# Editing a minibinder against PyrR

The target is the bifunctional protein PyrR from Desulfovibrionales.

Target sequence: MSSTLLLEKNEMARILDRLASQVLERHARCENVMLVGIQRRGADLARRLGALIEARLGAQVPLGTLDINLYRDDWTSLEGKPHIGQSNIPGSVDERVILLVDDVLFSGRTVRAALEALLDYGRPRAVELLVLIDRGHRELPIHADYVGRVVNTSRHEHVDVLLEERDGEDAVRLGDN

Starting binder sequence: GRRFRRFMNAARRDPAARKFYDFFLRFRRRFPDEDELMFFLRNLMDLFFGRDFDFDEWLERYR

Folding the sequences together gives this model.
Amino acid sequence: MSSTLLLEKNEMARILDRLASQVLERHARCENVMLVGIQRRGADLARRLGALIEARLGAQVPLGTLDINLYRDDWTSLEGKPHIGQSNIPGSVDERVILLVDDVLFSGRTVRAALEALLDYGRPRAVELLVLIDRGHRELPIHADYVGRVVNTSRHEHVDVLLEERDGEDAVRLGDN
Amino acid sequence: GRRFRRFMNAARRDPAARKFYDFFLRFRRRFPDEDELMFFLRNLMDLFFGRDFDFDEWLERYR
């Protein structure tokens, strides 16, 4: 499959740095903020974002991860056993602003599943959304509060976010099929 | 309460918000205080419709 490079490593780093600045502009001390990465690459991005925020803040920001497989509406081959072992939420979500982090915003279904998963952990004060790529084609009304790059795509194209810690390189690529 | 019921009525009538109708029903059970519930729903609708969304105007539209 051929693909087009949309972002290279240095561009991705600059974008993440900007996103961290935007979060701090809205939540200066991040006292009630928890970062929650949506598995898999959303969790990797949340770790990077968290490190950038903590370096500037001089304090820790809680970071969790969510595995949304239990909350997807596509479970056709399951024996009725959920996949539970991937989520990790430190402490309580109650009264916090939860910053959901994902790599690509497309239909909005992943975000809906993440919201449902979060509510099983408690009652957040508010939920915000940060994505590296907004590729459009929403099926659900979901608006990201922080967007790395808006990319015009056709519905049949795929946006792949590649991260050094998972894929061996930092890149964002656009492909067909 | 009454404010949540009004919210749900608006959500049923708005084609975009209607896609989350069952999801909104679950919030009532998770937030026993209606002020807390409505605060959360106001912020959630900003997530759904963006920064230009006016929650109070939206509710009046579907009163």

However plausible they seem, all structures and binding effects here are computed, not measured.

## K19G, F20I and F40I

Do K19G, F20I and F40I together enhance affinity, reduce it or leave it unchanged?

They reduce predicted affinity, so the starting design remains the reference, the best design so far. Its Lys19 hydrogen-bonds to the backbone of target Glu139, Phe20 rests against target Arg112, Leu140 and Pro141, and Phe40 meets target Pro124 and Val127. The candidate cannot be placed reliably. Smaller side chains may give up these contacts, but no single edit can be blamed.

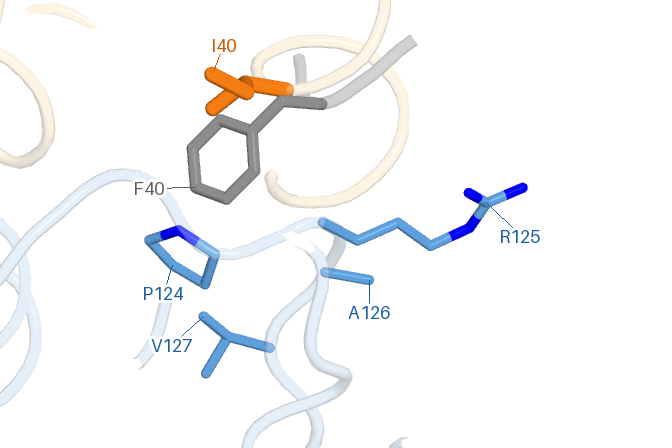
F40I overlaid on the reference pose, with the old side chain gray, the new one orange and target Pro124 through Val127 blue. Dashes in these pictures mark polar contacts in a single prediction; only those that persist from model to model count as bonds in the text.

## F23Y, F31Q and L47S

Is the F23Y, F31Q and L47S candidate a stronger binder than the reference?

No, it is predicted to be weaker. In the reference, Phe23 covers target Leu115 and Glu116, Phe31 leans on target Arg123, and Leu47 nestles against target Leu115 and Leu129. No dependable pose emerges, but all three replacements are more polar, which probably suits this packing poorly.

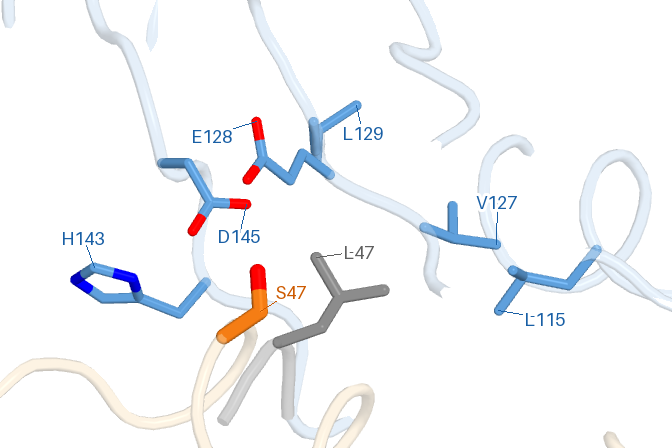
L47S overlaid on the reference pose, near target Leu115, Leu129 and His143.

## R26H

How does R26H affect complex formation?

It is predicted to make little difference and is not kept. Binder Arg26, on helix 2, forms a salt bridge with target Glu116, whereas the shorter, mostly neutral histidine only grazes it. That bridge appears dispensable.

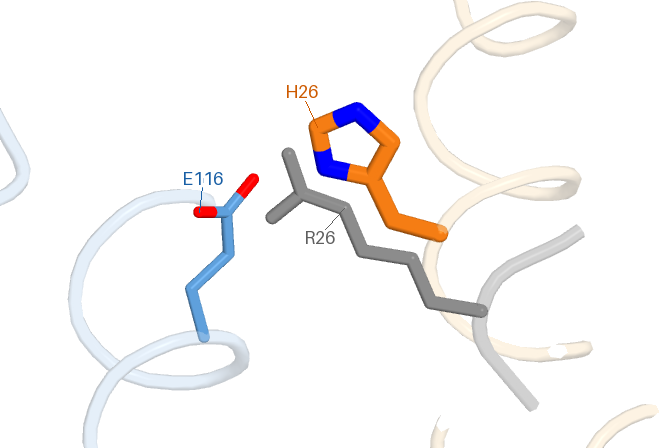
R26H beside target Glu116.

## L47V

Would the L47V candidate outcompete the reference?

No, it would be expected to lose. Binder Leu47, on helix 3, contacts target Leu115 and Leu129 and shares a backbone hydrogen bond with target His143. Valine's placement is uncertain. It is still hydrophobic, but its shorter reach and poorer fit to helices may explain the loss.

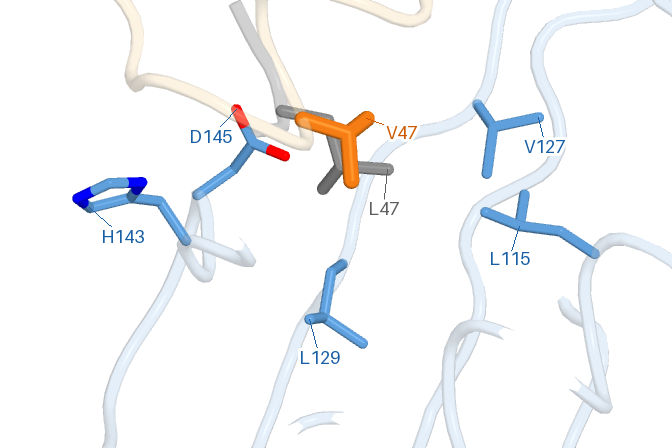
L47V near target Leu115, Val127, Leu129 and His143.

## A16E, F40W and E60D

Is the combination of A16E, F40W and E60D affinity-enhancing, affinity-reducing or neutral?

It is modelled as affinity-reducing. In the reference, Ala16 skims target Pro141, Glu60 has no lasting target contact, and Phe40 sits against target Pro124 and Val127. Tryptophan might crowd that loop, though three simultaneous edits and an unreliable pose leave the cause open.

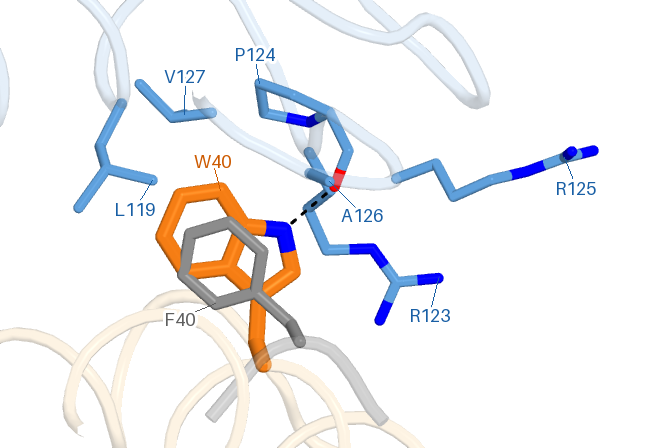
F40W near target Leu119, Pro124 and Val127.

## F20H

Does the F20H candidate bind more strongly than the reference?

Yes, far more strongly by prediction, and it becomes the new reference. Binder Phe20, on helix 2, offers only packing against target Arg112, Leu140 and Pro141. Histidine keeps a ring against the latter two while hydrogen-bonding to Arg112 and the Pro141 backbone. Binder Lys19 also gains contact with Pro141 and a backbone hydrogen bond to Arg112. A ring with polar nitrogens seems well matched to this partly polar patch.

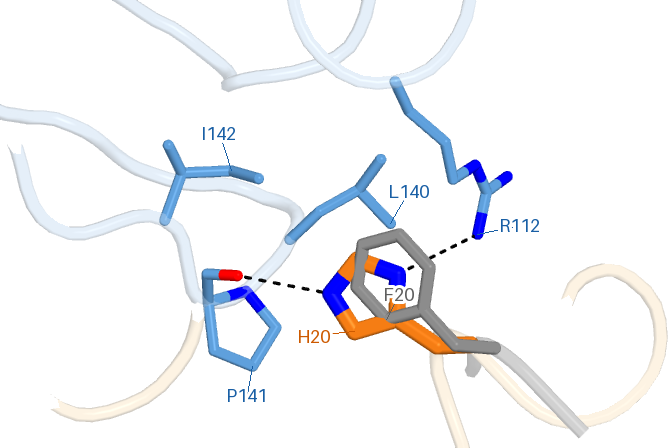
F20H among target Arg112, Leu140, Pro141 and Ile142.

## D46K

What does D46K do to complex formation?

It is predicted to leave it about the same, so the reference stands. Binder Asp46, on helix 3, has no steady partner on the target, and lysine merely brushes target His143. Binder Phe40, Asn43 and Leu44 lose some contact, at no evident overall cost.

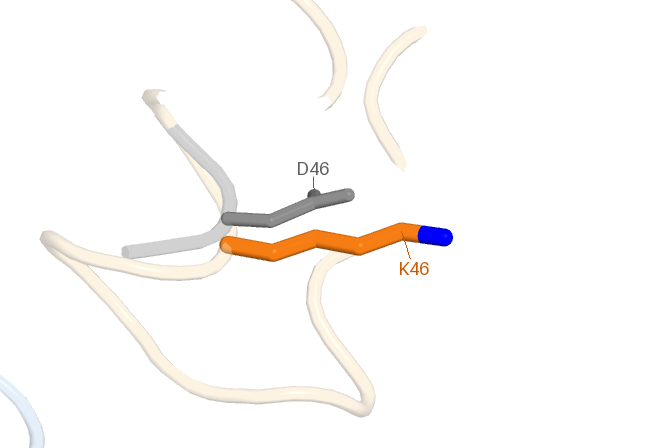
D46K, with no target residue close enough to show.

## F40Y, F48Y and R51E

Would a candidate with F40Y, F48Y and R51E beat the reference to the target?

No, it is predicted to lose heavily, and its pose is unresolved. In the reference, Phe40 lies against target Leu119 and Pro124, Phe48 against target Leu115 and Ile142, and Arg51 beside the like-charged target Arg26. Glutamate could relieve that repulsion, but burying tyrosine hydroxyls among nonpolar groups may cost more. The individual effects cannot be separated.

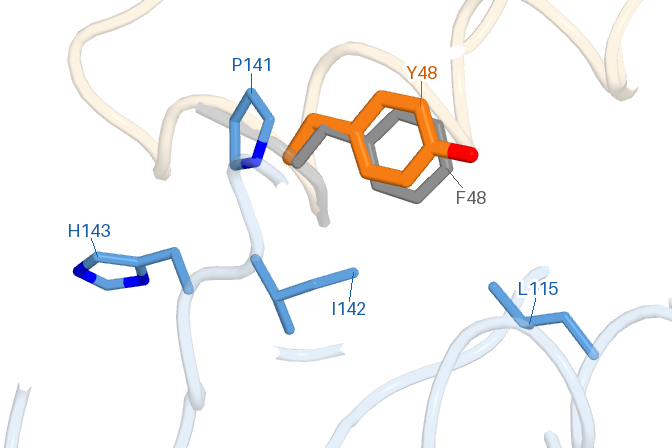
F48Y overlaid on the reference pose, near target Leu115, Pro141 and Ile142.

## F40E

Does F40E raise affinity, lower it or make no difference?

It sharply lowers predicted affinity, leaving no trustworthy pose. Binder Phe40, on helix 3, covers target Leu119 and Pro124. Neither side chain can compensate a buried charge, so this position probably needs a hydrophobic residue.

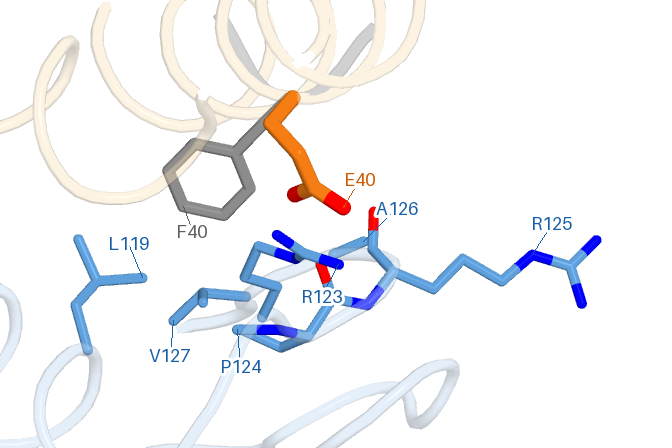
F40E overlaid on the reference pose, near target Leu119, Arg123 and Pro124.

## A16G, F31Y and E36R

Do A16G, F31Y and E36R make a stronger binder than the reference?

No, the computed binding is far weaker. Binder Glu36 pairs with target Arg123, whereas Arg36 pairs with target Asp120. Binder Tyr31 abandons phenylalanine's packing against target Leu119 and Arg123, and Gly16 loses alanine's faint contact with target Pro141. The binder shifts, breaking the hydrogen bonds from its Lys19 and His20 to target Arg112. New contacts apparently fail to repay these losses.

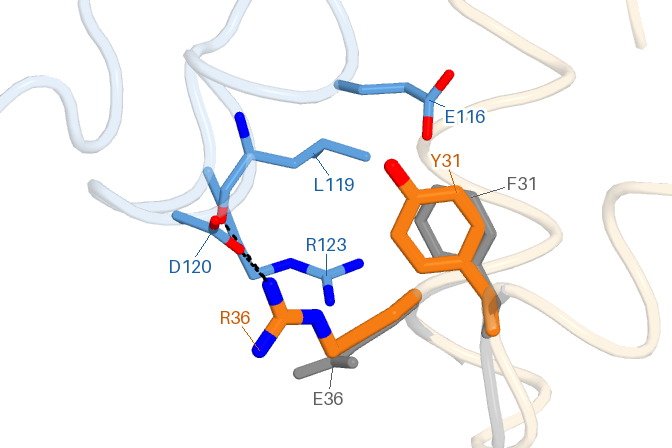
E36R and F31Y near target Glu116, Leu119, Asp120 and Arg123, with the old binder overlaid on the new pose.

## R51D

How does complex formation respond to R51D?

It is predicted to be disfavoured. Binder Arg51, in a loop, touches target Arg26 despite their like charges. Aspartate gives up that packing and approaches target Asp145, plausibly exchanging one repulsion for another. Binder Phe40 and Leu44 also lose hydrophobic contact, although Phe23 gains some.

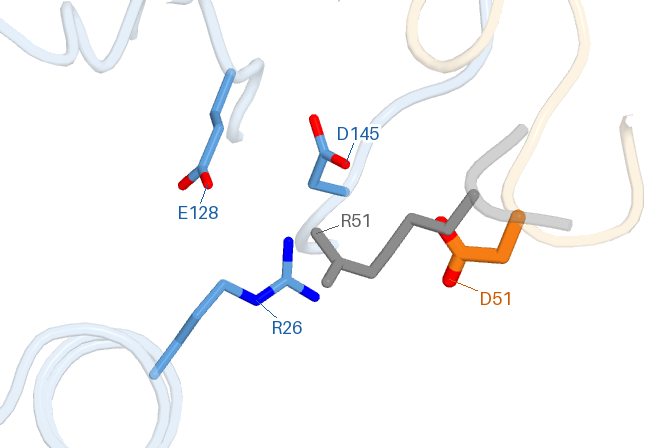
R51D near target Arg26, Glu128 and Asp145.

## A16E, F39E and D46K

Would the A16E, F39E and D46K candidate outcompete the reference?

Yes, it is expected to, and all three edits carry forward. Binder Phe39 rests on target Arg125, which Glu39 scarcely reaches. Binder Glu16, like alanine, only grazes target Pro141, and Lys46 adds a faint touch on target His143. These contacts do not explain the gain. Longer-range attraction between Glu39 and Arg125 is possible, but only D46K has been tried alone, with a neutral prediction.

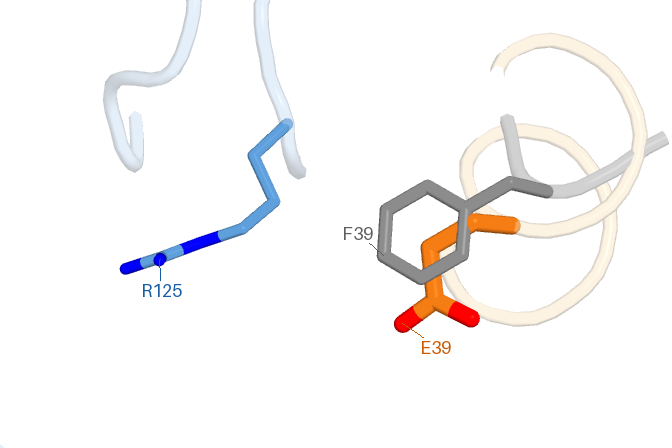
F39E beside target Arg125.

## H20L

Is H20L affinity-enhancing, affinity-reducing or neutral?

It is predicted to reduce affinity, so binder His20 stays. Leucine preserves packing with target Leu140 and Pro141, but its side chain cannot hydrogen-bond to target Arg112 or the Pro141 backbone. Binder Lys19 also loses its bond to Arg112. With both phenylalanine and leucine trailing histidine, hydrogen bonding likely matters here.

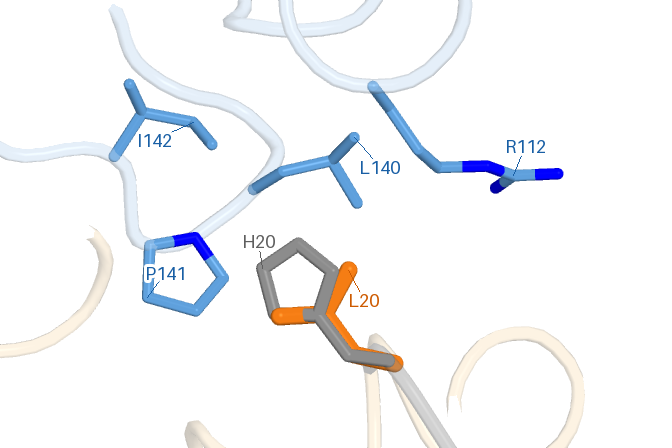
H20L among target Arg112, Leu140, Pro141 and Ile142.

## F27I, F48L and G50S

Is the F27I, F48L and G50S candidate a tighter binder than the reference?

No, it is modelled as much weaker, with no reliable placement. In the reference, Phe27 meets target Leu119, Phe48 presses against target Leu115 and Ile142, and Gly50 skims target His143. Leucine may underfill the space at position 48, or serine may strain a loop suited to glycine. Neither effect is isolated.

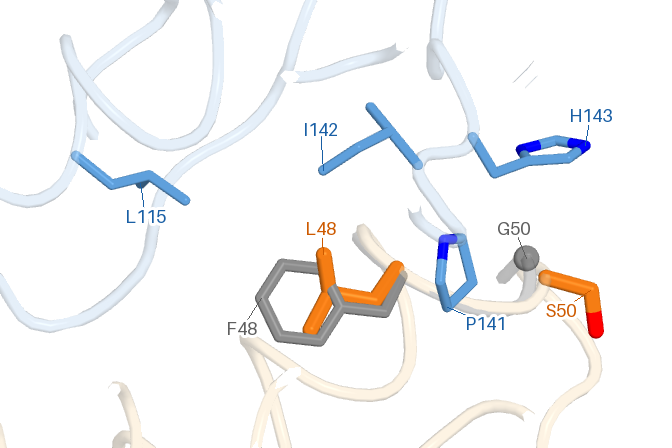
F48L and G50S overlaid on the reference pose, near target Leu115, Ile142 and His143.

## R26N, N43L and F49Q

What effect do R26N, N43L and F49Q have on complex formation?

They are predicted to disfavour it strongly. In the reference, Arg26 forms a salt bridge with target Glu116, Asn43 hydrogen-bonds to the backbone of target Arg125, and Phe49 lies on target Pro141. The new pose is uncertain, but these interactions could all suffer. Tolerance of R26H points tentatively toward the other two edits.

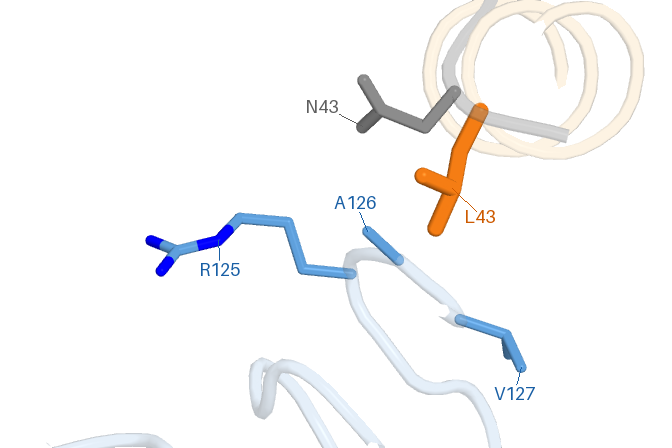
N43L overlaid on the reference pose, near target Arg125, Ala126 and Val127.

## F27V

Would the F27V candidate win against the reference in competition for the target?

Yes, it is predicted to, and it becomes the reference. Binder Phe27, on helix 2, sits against target Leu119, which valine hardly reaches. Binder Phe23 now meets that leucine and Lys19 gains contact with target Leu140, although binder Arg26 nears the like-charged target Arg112. The smaller side chain may let the helix settle more favourably.

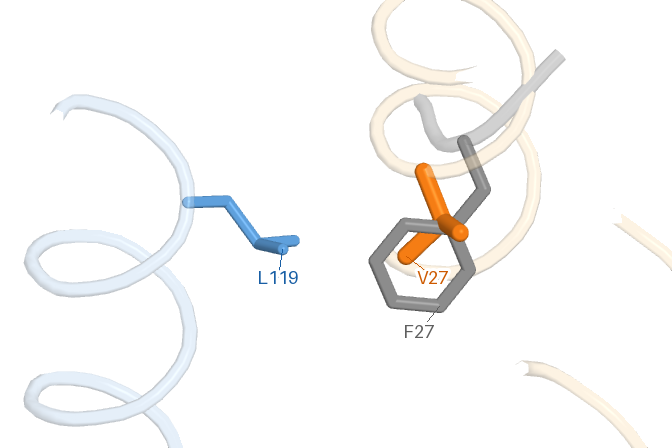
F27V beside target Leu119.

## The resulting design: A16E, F20H, F27V, F39E and D46K

This last candidate is the best overall, with far better predicted binding than the starting design.

Final sequence: GRRFRRFMNAARRDPEARKHYDFFLRVRRRFPDEDELMEFLRNLMKLFFGRDFDFDEWLERYR

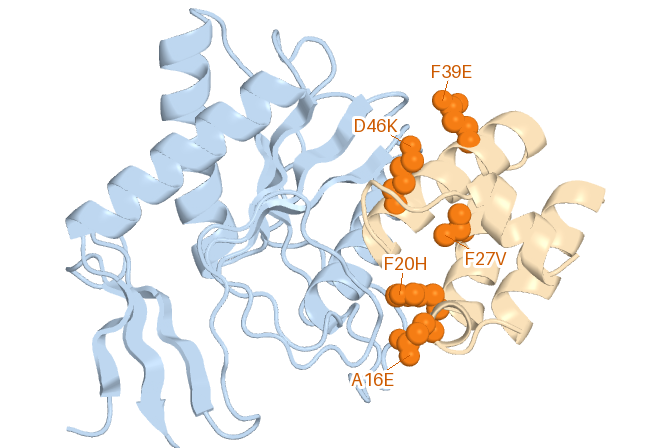
The final complex, with the target pale blue, the binder pale orange and side chains that differ from the start as orange spheres.

## What does this target want from a binder?

The predictions favour a hydrophobic centre, with binder Phe23, Leu44, Leu47 and Phe48 around target Leu115, binder Phe31 on target Leu119, and binder Phe40 on target Pro124. Single edits support Phe40 and Leu47 most directly. More bulk is not always preferred, since valine beats phenylalanine at binder position 27.

Beside that centre, they favour histidine at binder position 20, which both packs and hydrogen-bonds. The best design also retains salt bridges from its Arg30 and Glu36 to target Asp120 and Arg123, respectively, and a hydrogen bond from its Asn43 to the target backbone, though none is tested alone.

They argue against a purely nonpolar residue at binder position 20, a negative charge at 40, shortening Leu47, and aspartate at 51, where escaping one like charge brings another into range.